Interviewer: What is the target?

Designer: A bacterial DUF411 domain-containing protein, or possibly one domain of it. The site is mostly loops, offering exposed backbone, a hydrophobic patch and a histidine near an arginine.

Interviewer: The target's sequence is: MHVYKTETCGCCSLWVEHMEAAGFEVTVENLSNADLMALKERHGIPLELTSCHTALAGGYVFEGHIPAQSVKSFLEDSPEVAGLAVPGMPLGSPGMEHPRPQPYDVIAFDGKGNRTVFAHIDPR

The starting minibinder, with 82 residues, is: DIEEDIEYLRTMGDKQLRQKWRDFAAQAFIRAGEPMDPEELDEKDPEVRRAVFEEVKERDDDEMLIRMLEIVLQVLDERASQ

The two are predicted to dock like this:
């Protein structure tokens, strides 16, 4: 798994640790905010699904604070889509630990504008 | 409850709180289409940092992110005035 983030993104680094703890071999490449935005556009990630980091694995895009279990289940299914996203930085998602966590969706998306809820996560 | 979020953030040291600023601002800048890196504002006058945030806030549609970022800035501003 190869992760793109800004050098100073702490929540991105915590997500990398979450993925490593789950058994992923992770490499990191730090980009400027401008280069990261360009990368997300190049990979066809819709703006409303964007987060602070972007991961590539198995020919898929994994955008944001996705639970490692959702990534594992998705790769096991090997669906014909572009990847998964957790839009933004939901409180209580991996790397975003907070005493007041909130529910969030893991979204599967493709390059044609289609989206489905892959998983609903309730960290409460 | 916003008061619980404020209390949580007030327990953080300055280094941790500035890291929260960078994390939330990086995402907010991406959503707003602002290419500036938030660390360019780390040592700015609180008024300058607040002014940039208000412009980004007008262009961002993520209410939770904006709320958290506003709380972080409020706590940082209060510490700077002490």
């Amino acid at each position: 798994m190869h992760v793109y983030k800004t050098e100073t993104c702490g929540c991105c680094s915590l997500w990398v640790e979450h993925m490593e703890a789950a058994g992923f071999e992770v490499t990191v490449e730090n980009l400027s905010n401008a280069d990261l935005m360009a990368l997300k556009e190049r990979h066809g990630i819709p703006l409303e699904l964007t987060s602070c980091h972007t991961a590539l694995a198995g020919g898929y895009v994994f955008e944001g604070h996705i639970p490692a279990q959702s990534v594992k289940s998705f790769l096991e299914d090997s669906p014909e889509v572009a990847g998964l996203a957790v839009p933004g930085m939901p409180l209580g998602s991996p790397g975003m630990e907070h005493p007041r966590p909130q529910p969030y969706d893991v979204i599967a998306f493709d390059g044609k504008g289609n989206r489905t809820v892959f998983a609903h996560i309730d960290p409460r | 409850d916003i008061e619980e979020d404020i209390e949580y953030l007030r327990t953080m040291g300055d280094k941790q709180l500035r890291q929260k600023w960078r994390d939330f601002a990086a995402q907010a800048f991406i959503r707003a289409g602002e290419p500036m890196d938030p660390e360019e504002l780390d040592e700015k006058d609180p008024e300058v940092r607040r002014a940039v945030f208000e412009e980004v806030k007008e262009r961002d549609d993520d209410e939770m992110l904006i709320r958290m970022l506003e709380i972080v800035l409020q706590v940082l501003d209060e510490r700077a005035s002490q």

What kind of evidence do we have?

Designer: Every structure and every mutation's effect is computed by a prediction model, and nothing is measured.

Interviewer: On the binder, we begin with isoleucine in place of Tyr8 and lysine in place of Arg31. Tyr8 rests on target His98 and Pro99, and Arg31 hydrogen-bonds to the backbone of target Leu47 and Glu48. How would these mutations change the interaction?

Designer: They are predicted to weaken it, leaving no reliable pose. Losing either the aromatic ring or arginine's branched hydrogen-bonding group could be responsible.

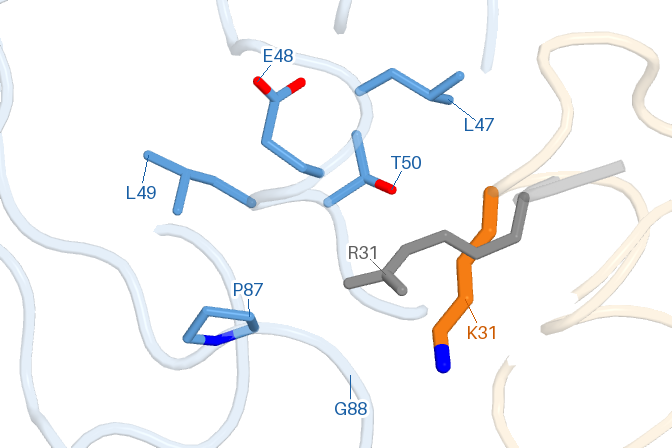
Lysine in place of Arg31, overlaid on the earlier pose near target Leu47 and Glu48, with the old side chain gray, the new orange and target residues blue. Each close-up shows one of several predicted models, with close polar atoms joined by dashes; the text goes by what most predictions agree on, which may be fewer bonds.

Interviewer: Gln27 hydrogen-bonds to the backbone of target Thr50 and Cys52 and lies against Ser51, Gly88 and Met89. Is glycine in place of Gln27 neutral?

Designer: No, it's predicted to be beneficial, and becomes the running best. Glycine only grazes target Cys52 and Met89. Binder Phe24 trades target Met89 for Leu91, and binder Ile30 gains target Asn33 and Leu36. Removing bulk may let the second helix settle better.

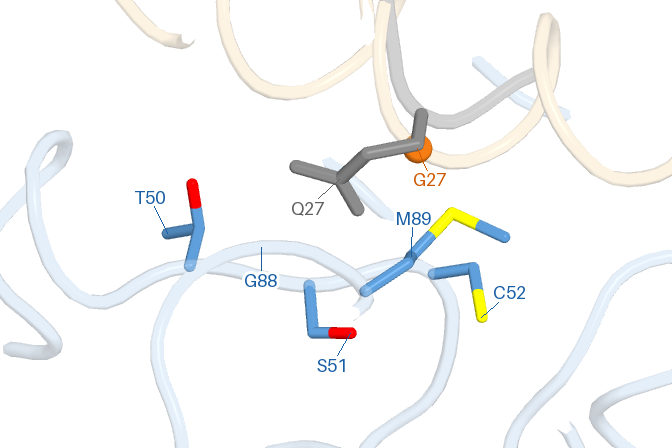
Glycine in place of Gln27, near target Cys52 and Met89.

Interviewer: Next come tryptophan in place of Asp5, valine in place of Tyr8, asparagine in place of Asp23 and methionine in place of Pro35. Besides Tyr8's contacts, Asp5 bonds to target His98 and Arg100, Asp23 to the Gly10 and Cys11 backbone, and Pro35 touches Ala34. How does this design compare?

Designer: Predicted binding is far weaker, with no dependable pose. Losing Asp5's salt bridge is one of several plausible causes.

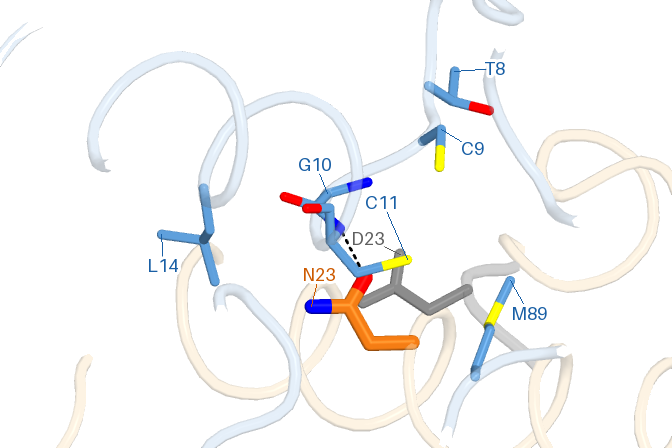
Asparagine in place of Asp23, near target Gly10 and Cys11.

Interviewer: Ser81 has no steady target contact. What would alanine in place of Ser81 do?

Designer: It would weaken the predicted interaction. Alanine makes no lasting contact either, so the interface offers no explanation.

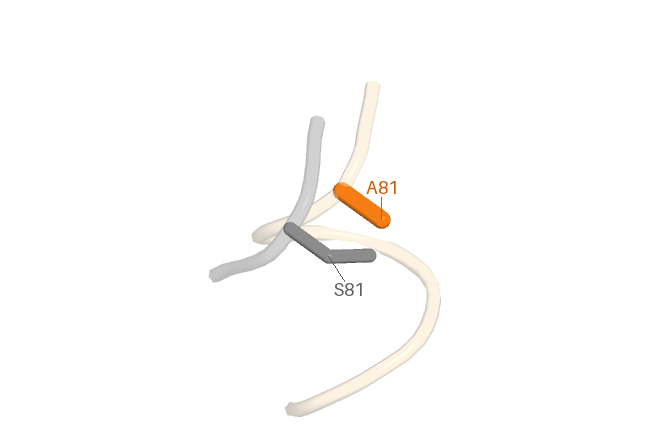
Alanine in place of Ser81, with no target residue nearby.

Interviewer: Take tryptophan in place of Asp5 with tyrosine in place of Arg31. Asp5 holds target His98 and Arg100, while Arg31 now bonds to the Glu48 and Thr50 backbone. Is that neutral?

Designer: No, it's predicted to be highly detrimental, and no convincing pose emerges. Bulky rings probably suit one or both of these polar spots poorly.

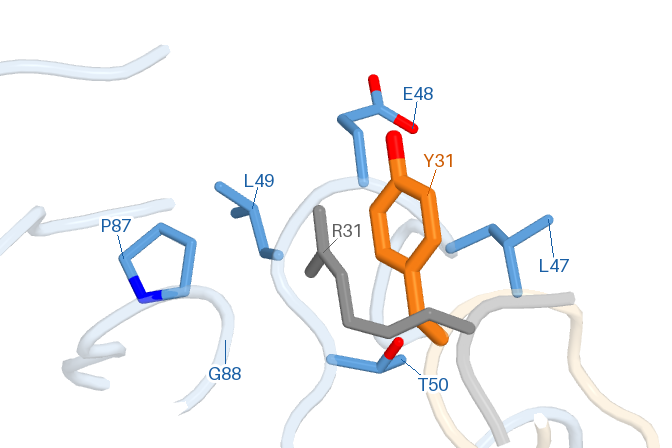
Tyrosine in place of Arg31, overlaid on the earlier pose near target Glu48 and Thr50.

Interviewer: How does a design with aspartate in place of Glu43 and glutamine in place of Met64 compare? Glu43 has no steady partner, and Met64 leans on target Leu91.

Designer: It's expected to bind more weakly. Gln64 keeps target Leu91 and adds Gln102, and binder Glu4 gains a salt bridge to target Arg100. But binder Ile30 loses target Leu36 and Met37, and Arg31 its bond to target Glu48, which may outweigh the gains.

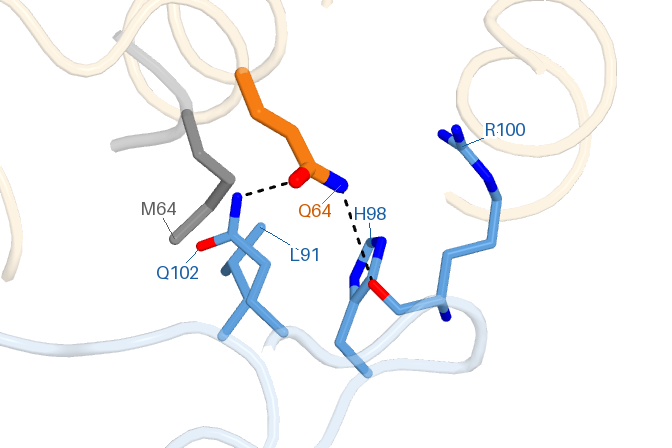
Glutamine in place of Met64, near target Leu91 and Gln102.

Interviewer: Consider arginine in place of Glu4, asparagine in place of Asp5, leucine in place of Phe29 and lysine in place of Arg31. Glu4 and Phe29 brush target Arg100 and Asn33 respectively, while Asp5 and Arg31 make their usual bonds. How would the interaction change?

Designer: It would be much weaker in the model, and the pose changes. Asn5 moves to target Leu47 and Glu48, and Lys31 to Cys9 and Cys11. Removing the negative charges facing target Arg100 may release an anchor.

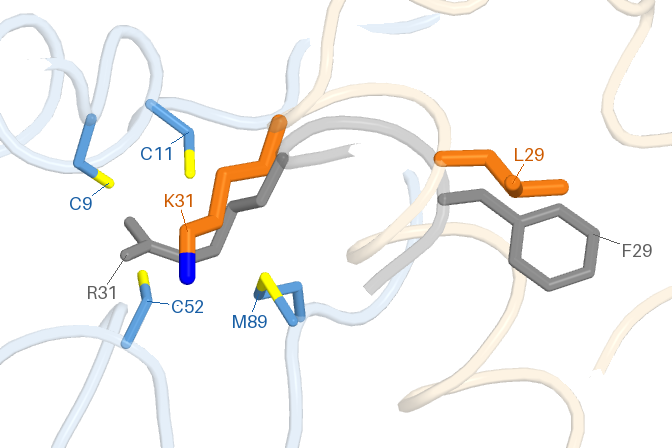
Lysine in place of Arg31 and leucine in place of Phe29, with target Cys9, Cys11, Cys52 and Met89.

Interviewer: Now asparagine in place of Phe24, glutamate in place of Met36, and glutamine in place of both Met64 and Leu65. Met36's backbone bonds to target Asn33, and the others cover target Met89, Leu91 and Met96. Are these neutral?

Designer: No, they're predicted to be very harmful, with no trustworthy pose. So many polar side chains probably cannot cover that hydrophobic patch.

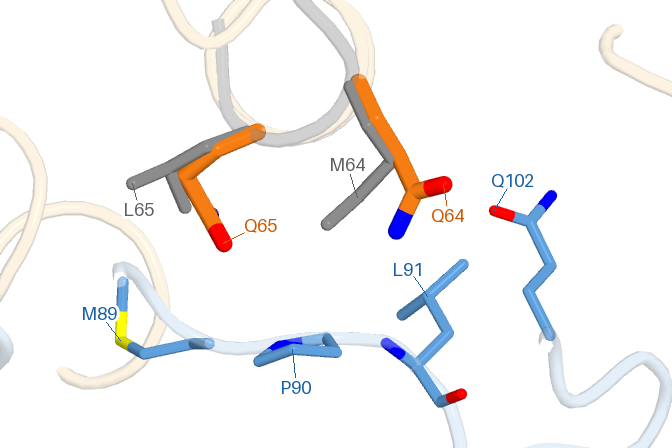
Glutamine in place of Met64 and Leu65, near target Met89 and Leu91.

Interviewer: Asp37 hydrogen-bonds to the backbone of target Asn33. How does serine in place of Asp37 compare?

Designer: Modelled binding is weaker. Serine touches target Asn33 without that bond, perhaps being too short, and binder Ile30 loses contact with the same residue.

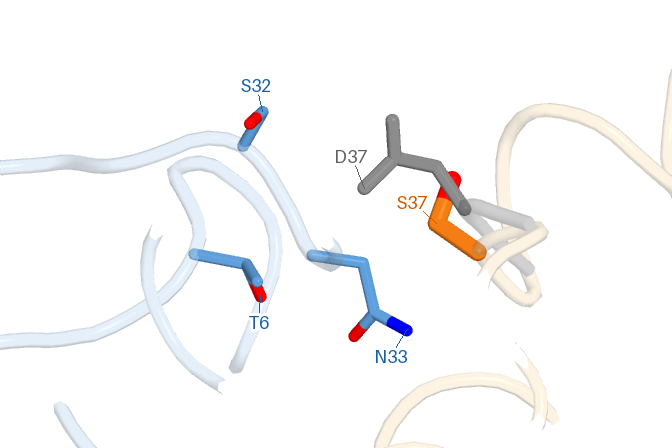
Serine in place of Asp37, near target Asn33.

Interviewer: What would glutamate in place of Asp1, serine in place of Ile30, tyrosine in place of Met36 and histidine in place of Asp37 do? Asp1 skims target Arg100, Ile30 nestles among Asn33, Leu36, Met37 and Lys40, and the other two bond to Asn33.

Designer: They would greatly weaken predicted binding. Glu1 bonds to target Arg100, and Ser30 to Thr50 and Ser51. Yet the loop's bonds to target Asn33 vanish, as does binder Leu65's contact with target Met89. The new hydrogen bonds apparently don't repay the losses.

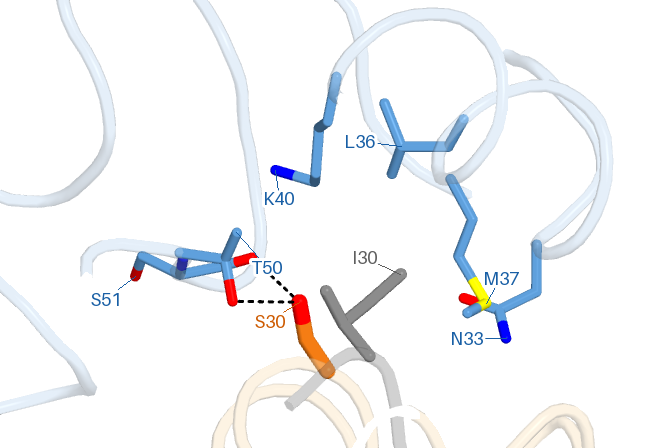
Serine in place of Ile30, with target Leu36, Met37, Thr50 and Ser51.

Interviewer: Met36 bonds to target Asn33 through its own backbone. Is isoleucine in place of Met36 neutral?

Designer: No, it's predicted to be detrimental. That bond survives, but binder Arg31 loses its bonds to target Glu48 and Thr50, and Ile30 loses target Leu36. In this setting, the branched side chain may shift its neighbours.

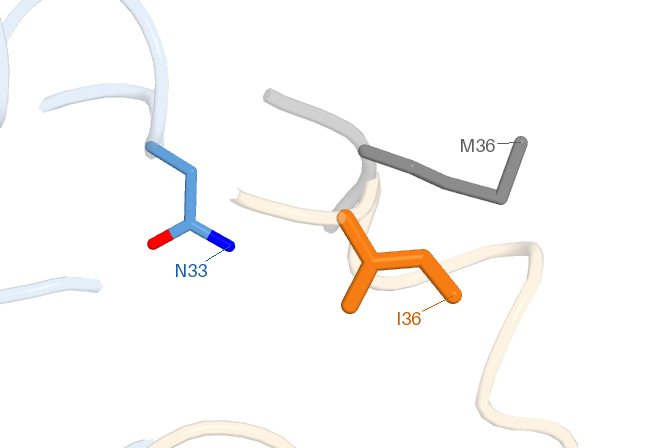
Isoleucine in place of Met36, near target Asn33.

Interviewer: Take aspartate in place of Glu4, glutamate in place of Asp23, methionine in place of Arg31 and alanine in place of Leu65. The originals meet target Arg100, Gly10 and Cys11, Glu48 and Thr50, and Met89, respectively. How does this compare?

Designer: It's expected to bind far more weakly, and its placement is uncertain. Methionine cannot supply arginine's hydrogen bonds and alanine covers less than leucine, though neither is tested alone.

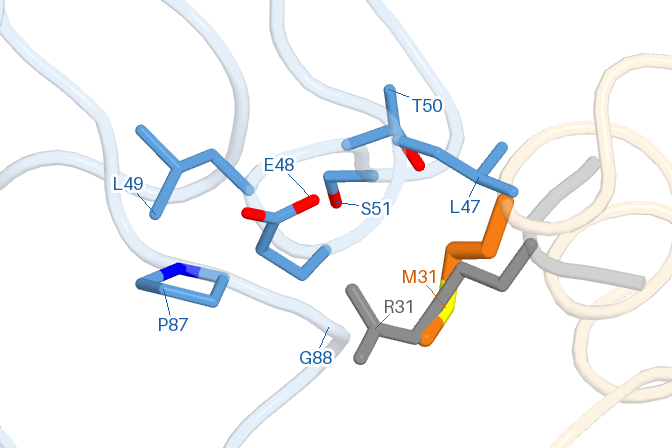
Methionine in place of Arg31, overlaid on the earlier pose near target Glu48 and Thr50.

Interviewer: Asp61 has no steady target contact, and Met64 rests on target Leu91. What would serine in place of Asp61 with glutamine in place of Met64 do?

Designer: They would strengthen predicted binding, giving a new running best. Gln64 both touches target Leu91 and hydrogen-bonds to its backbone, and binder Glu4 forms a salt bridge with target Arg100. Ser61 finds no steady partner. Gln64 also appears in weaker predictions, so its value seems to depend on context.

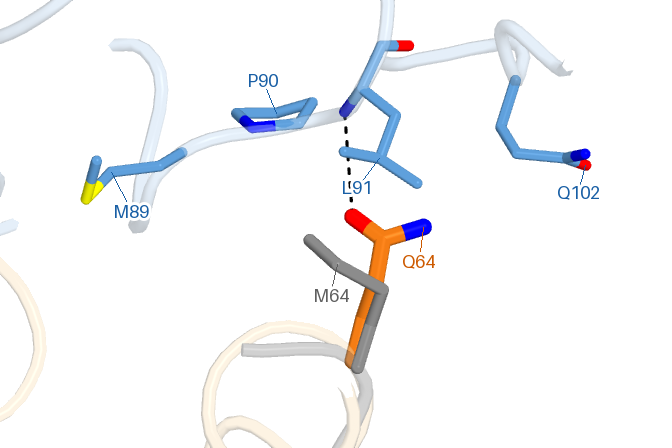
Glutamine in place of Met64, near target Pro90 and Leu91.

Interviewer: Next are tryptophan in place of both Asp23 and Pro35, threonine in place of Glu34 and leucine in place of Asp37. Asp23 bonds to target Gly10 and Cys11, and the loop residues meet Asn33, Ala34 and Met37. Is this neutral?

Designer: No, predicted binding suffers badly, with no settled pose. The added bulk may crowd the target's backbone while removing hydrogen bonds to it.

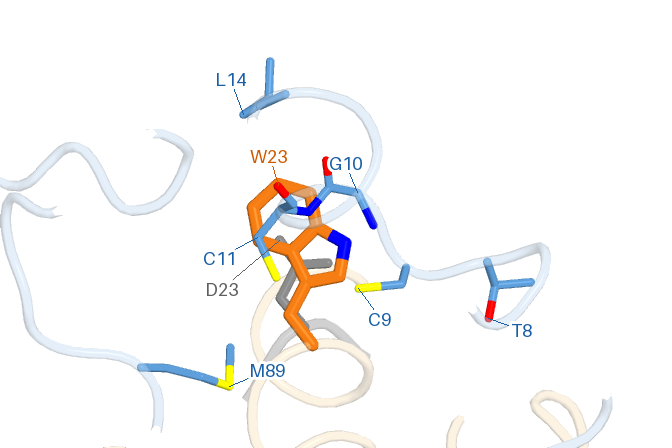
Tryptophan in place of Asp23, overlaid on the earlier pose near target Gly10 and Cys11.

Interviewer: How about glutamate in place of Asp5, alanine in place of Gly27, and arginine in place of both Phe24 and Met68? Asp5 holds target His98 and Arg100, Gly27 grazes Cys52 and Met89, and the other two cover Leu91.

Designer: That design is predicted to bind far more weakly and lacks a credible pose. Positive charges against the hydrophobic patch are a likely cause, though not an isolated one.

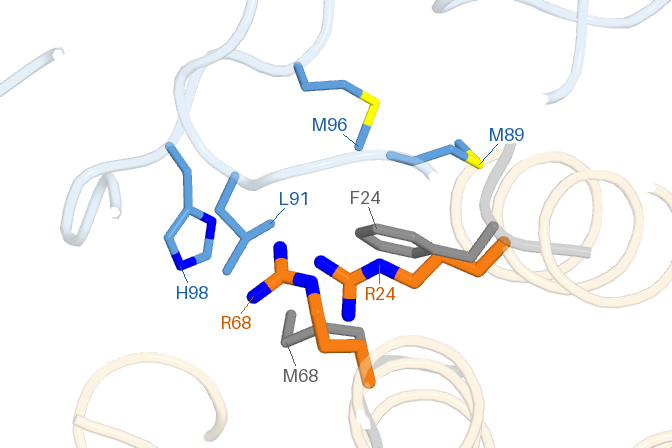
Arginine in place of Phe24 and Met68, overlaid on the earlier pose near target Leu91 and Met96.

Interviewer: What would glutamine in place of Ala26, isoleucine in place of Met36, arginine in place of Glu55 and alanine in place of Val72 do? Ala26 brushes target Thr6, Cys9, Asn33 and Cys52, Met36 bonds to Asn33, and the others have no steady partner.

Designer: They would strengthen the modelled interaction, and this becomes the running best. Gln26 lies against target Cys52 and Met89, and binder Arg22 gains a bond to target Thr8. Ile36 now only skims target Asn33, while binder Asp23 loses target Gly10 and Phe24 loses target Met96. Gln26 may fill spare room, but the credit belongs to the set.

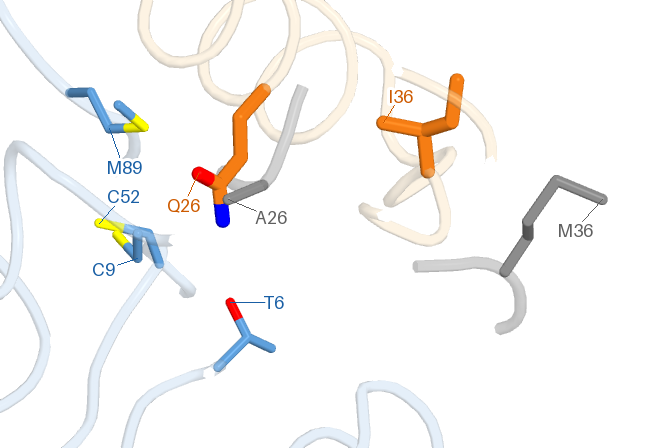
Glutamine in place of Ala26 and isoleucine in place of Met36, with target Cys52 and Met89.

Interviewer: Neither Trp21 nor Asp60 steadily touches the target. Are tyrosine in place of Trp21 and serine in place of Asp60 neutral?

Designer: No, they're predicted to be very detrimental, leaving no reliable pose. Target contacts don't explain it, though the binder's own fold might.

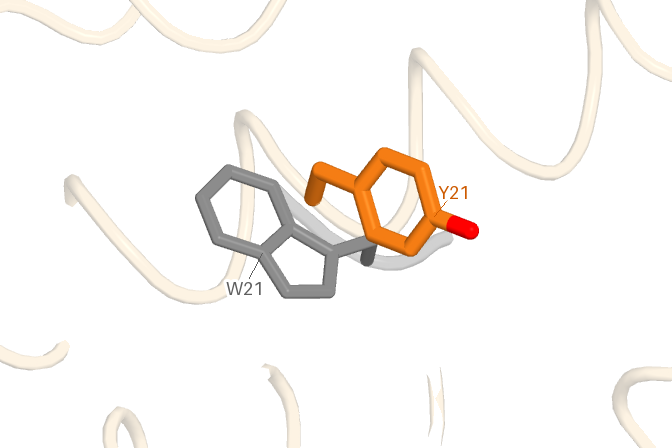
Tyrosine in place of Trp21, with no target residue nearby.

Interviewer: Gln64 now rests on target Gln102. How does tryptophan in place of Gln64 compare?

Designer: Predicted binding is about the same, so glutamine stays. The ring reaches target Leu91 as well as Gln102, while binder Gln26 loses target Cys52. Position 64 seems to have room to spare.

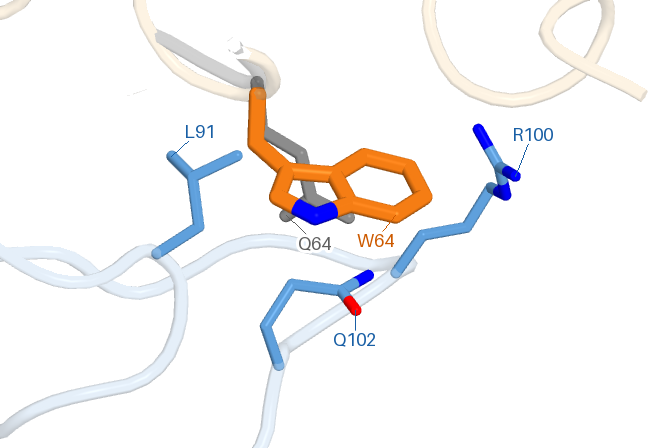
Tryptophan in place of Gln64, near target Leu91 and Gln102.

Interviewer: Consider glutamate in place of both Asp1 and Ile36, leucine in place of Ile2 and arginine in place of Asp23. Asp1's backbone bonds to target Arg100, which Ile2 grazes. Asp23 touches target Cys11, and Ile36 skims Asn33. How would the interaction change?

Designer: It would weaken sharply in the prediction, with no dependable pose. A long, positive side chain may fit poorly beside target Cys11, but the other mutations could contribute.

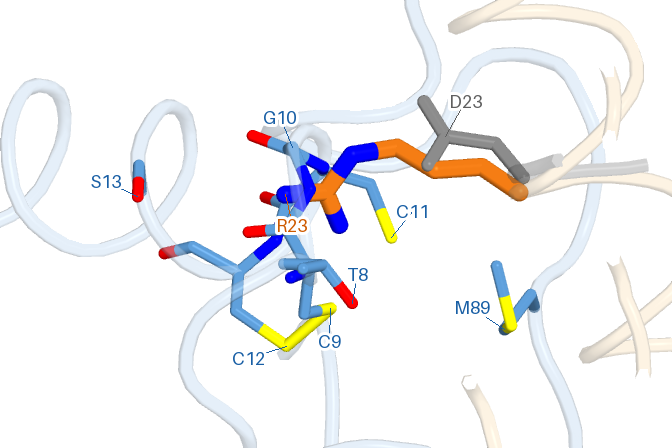
Arginine in place of Asp23, overlaid on the earlier pose near target Gly10 and Cys11.

Interviewer: Which design is best overall?

Designer: The one carrying Gln26, Gly27, Ile36, Arg55, Ser61, Gln64 and Ala72. Its interface is confidently modelled, and its predicted binding is far better than the start's.

Its sequence is: DIEEDIEYLRTMGDKQLRQKWRDFAQGAFIRAGEPIDPEELDEKDPEVRRAVFERVKERDSDEQLIRMLEIALQVLDERASQ

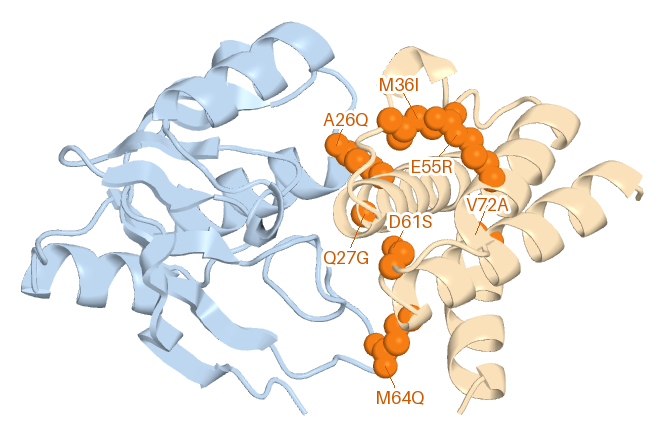
The final complex, with the target pale blue, the binder pale orange and side chains that differ from the start as orange spheres.

Interviewer: So what does this target want from a binder?

Designer: The predictions favor acidic residues at binder positions 4 and 5 facing target Arg100, with Tyr8's ring over target His98 and Pro99. They favor hydrophobic Phe24 and Leu65 against target Leu91, with Met68 nearby, while position 64 accepts glutamine or tryptophan. Along the second helix, they favor glycine at 27, with Gln26 and Ile30 meeting target Cys52 and polar Gln19 and Arg22 bonding to target Thr8.

They also favor keeping binder Asp37, as well as Asp23 and Arg31, although those two are only ever replaced alongside other mutations. Avoid removing the acids near target Arg100, putting charges on the hydrophobic patch, or assuming that a residue away from the interface is free to change.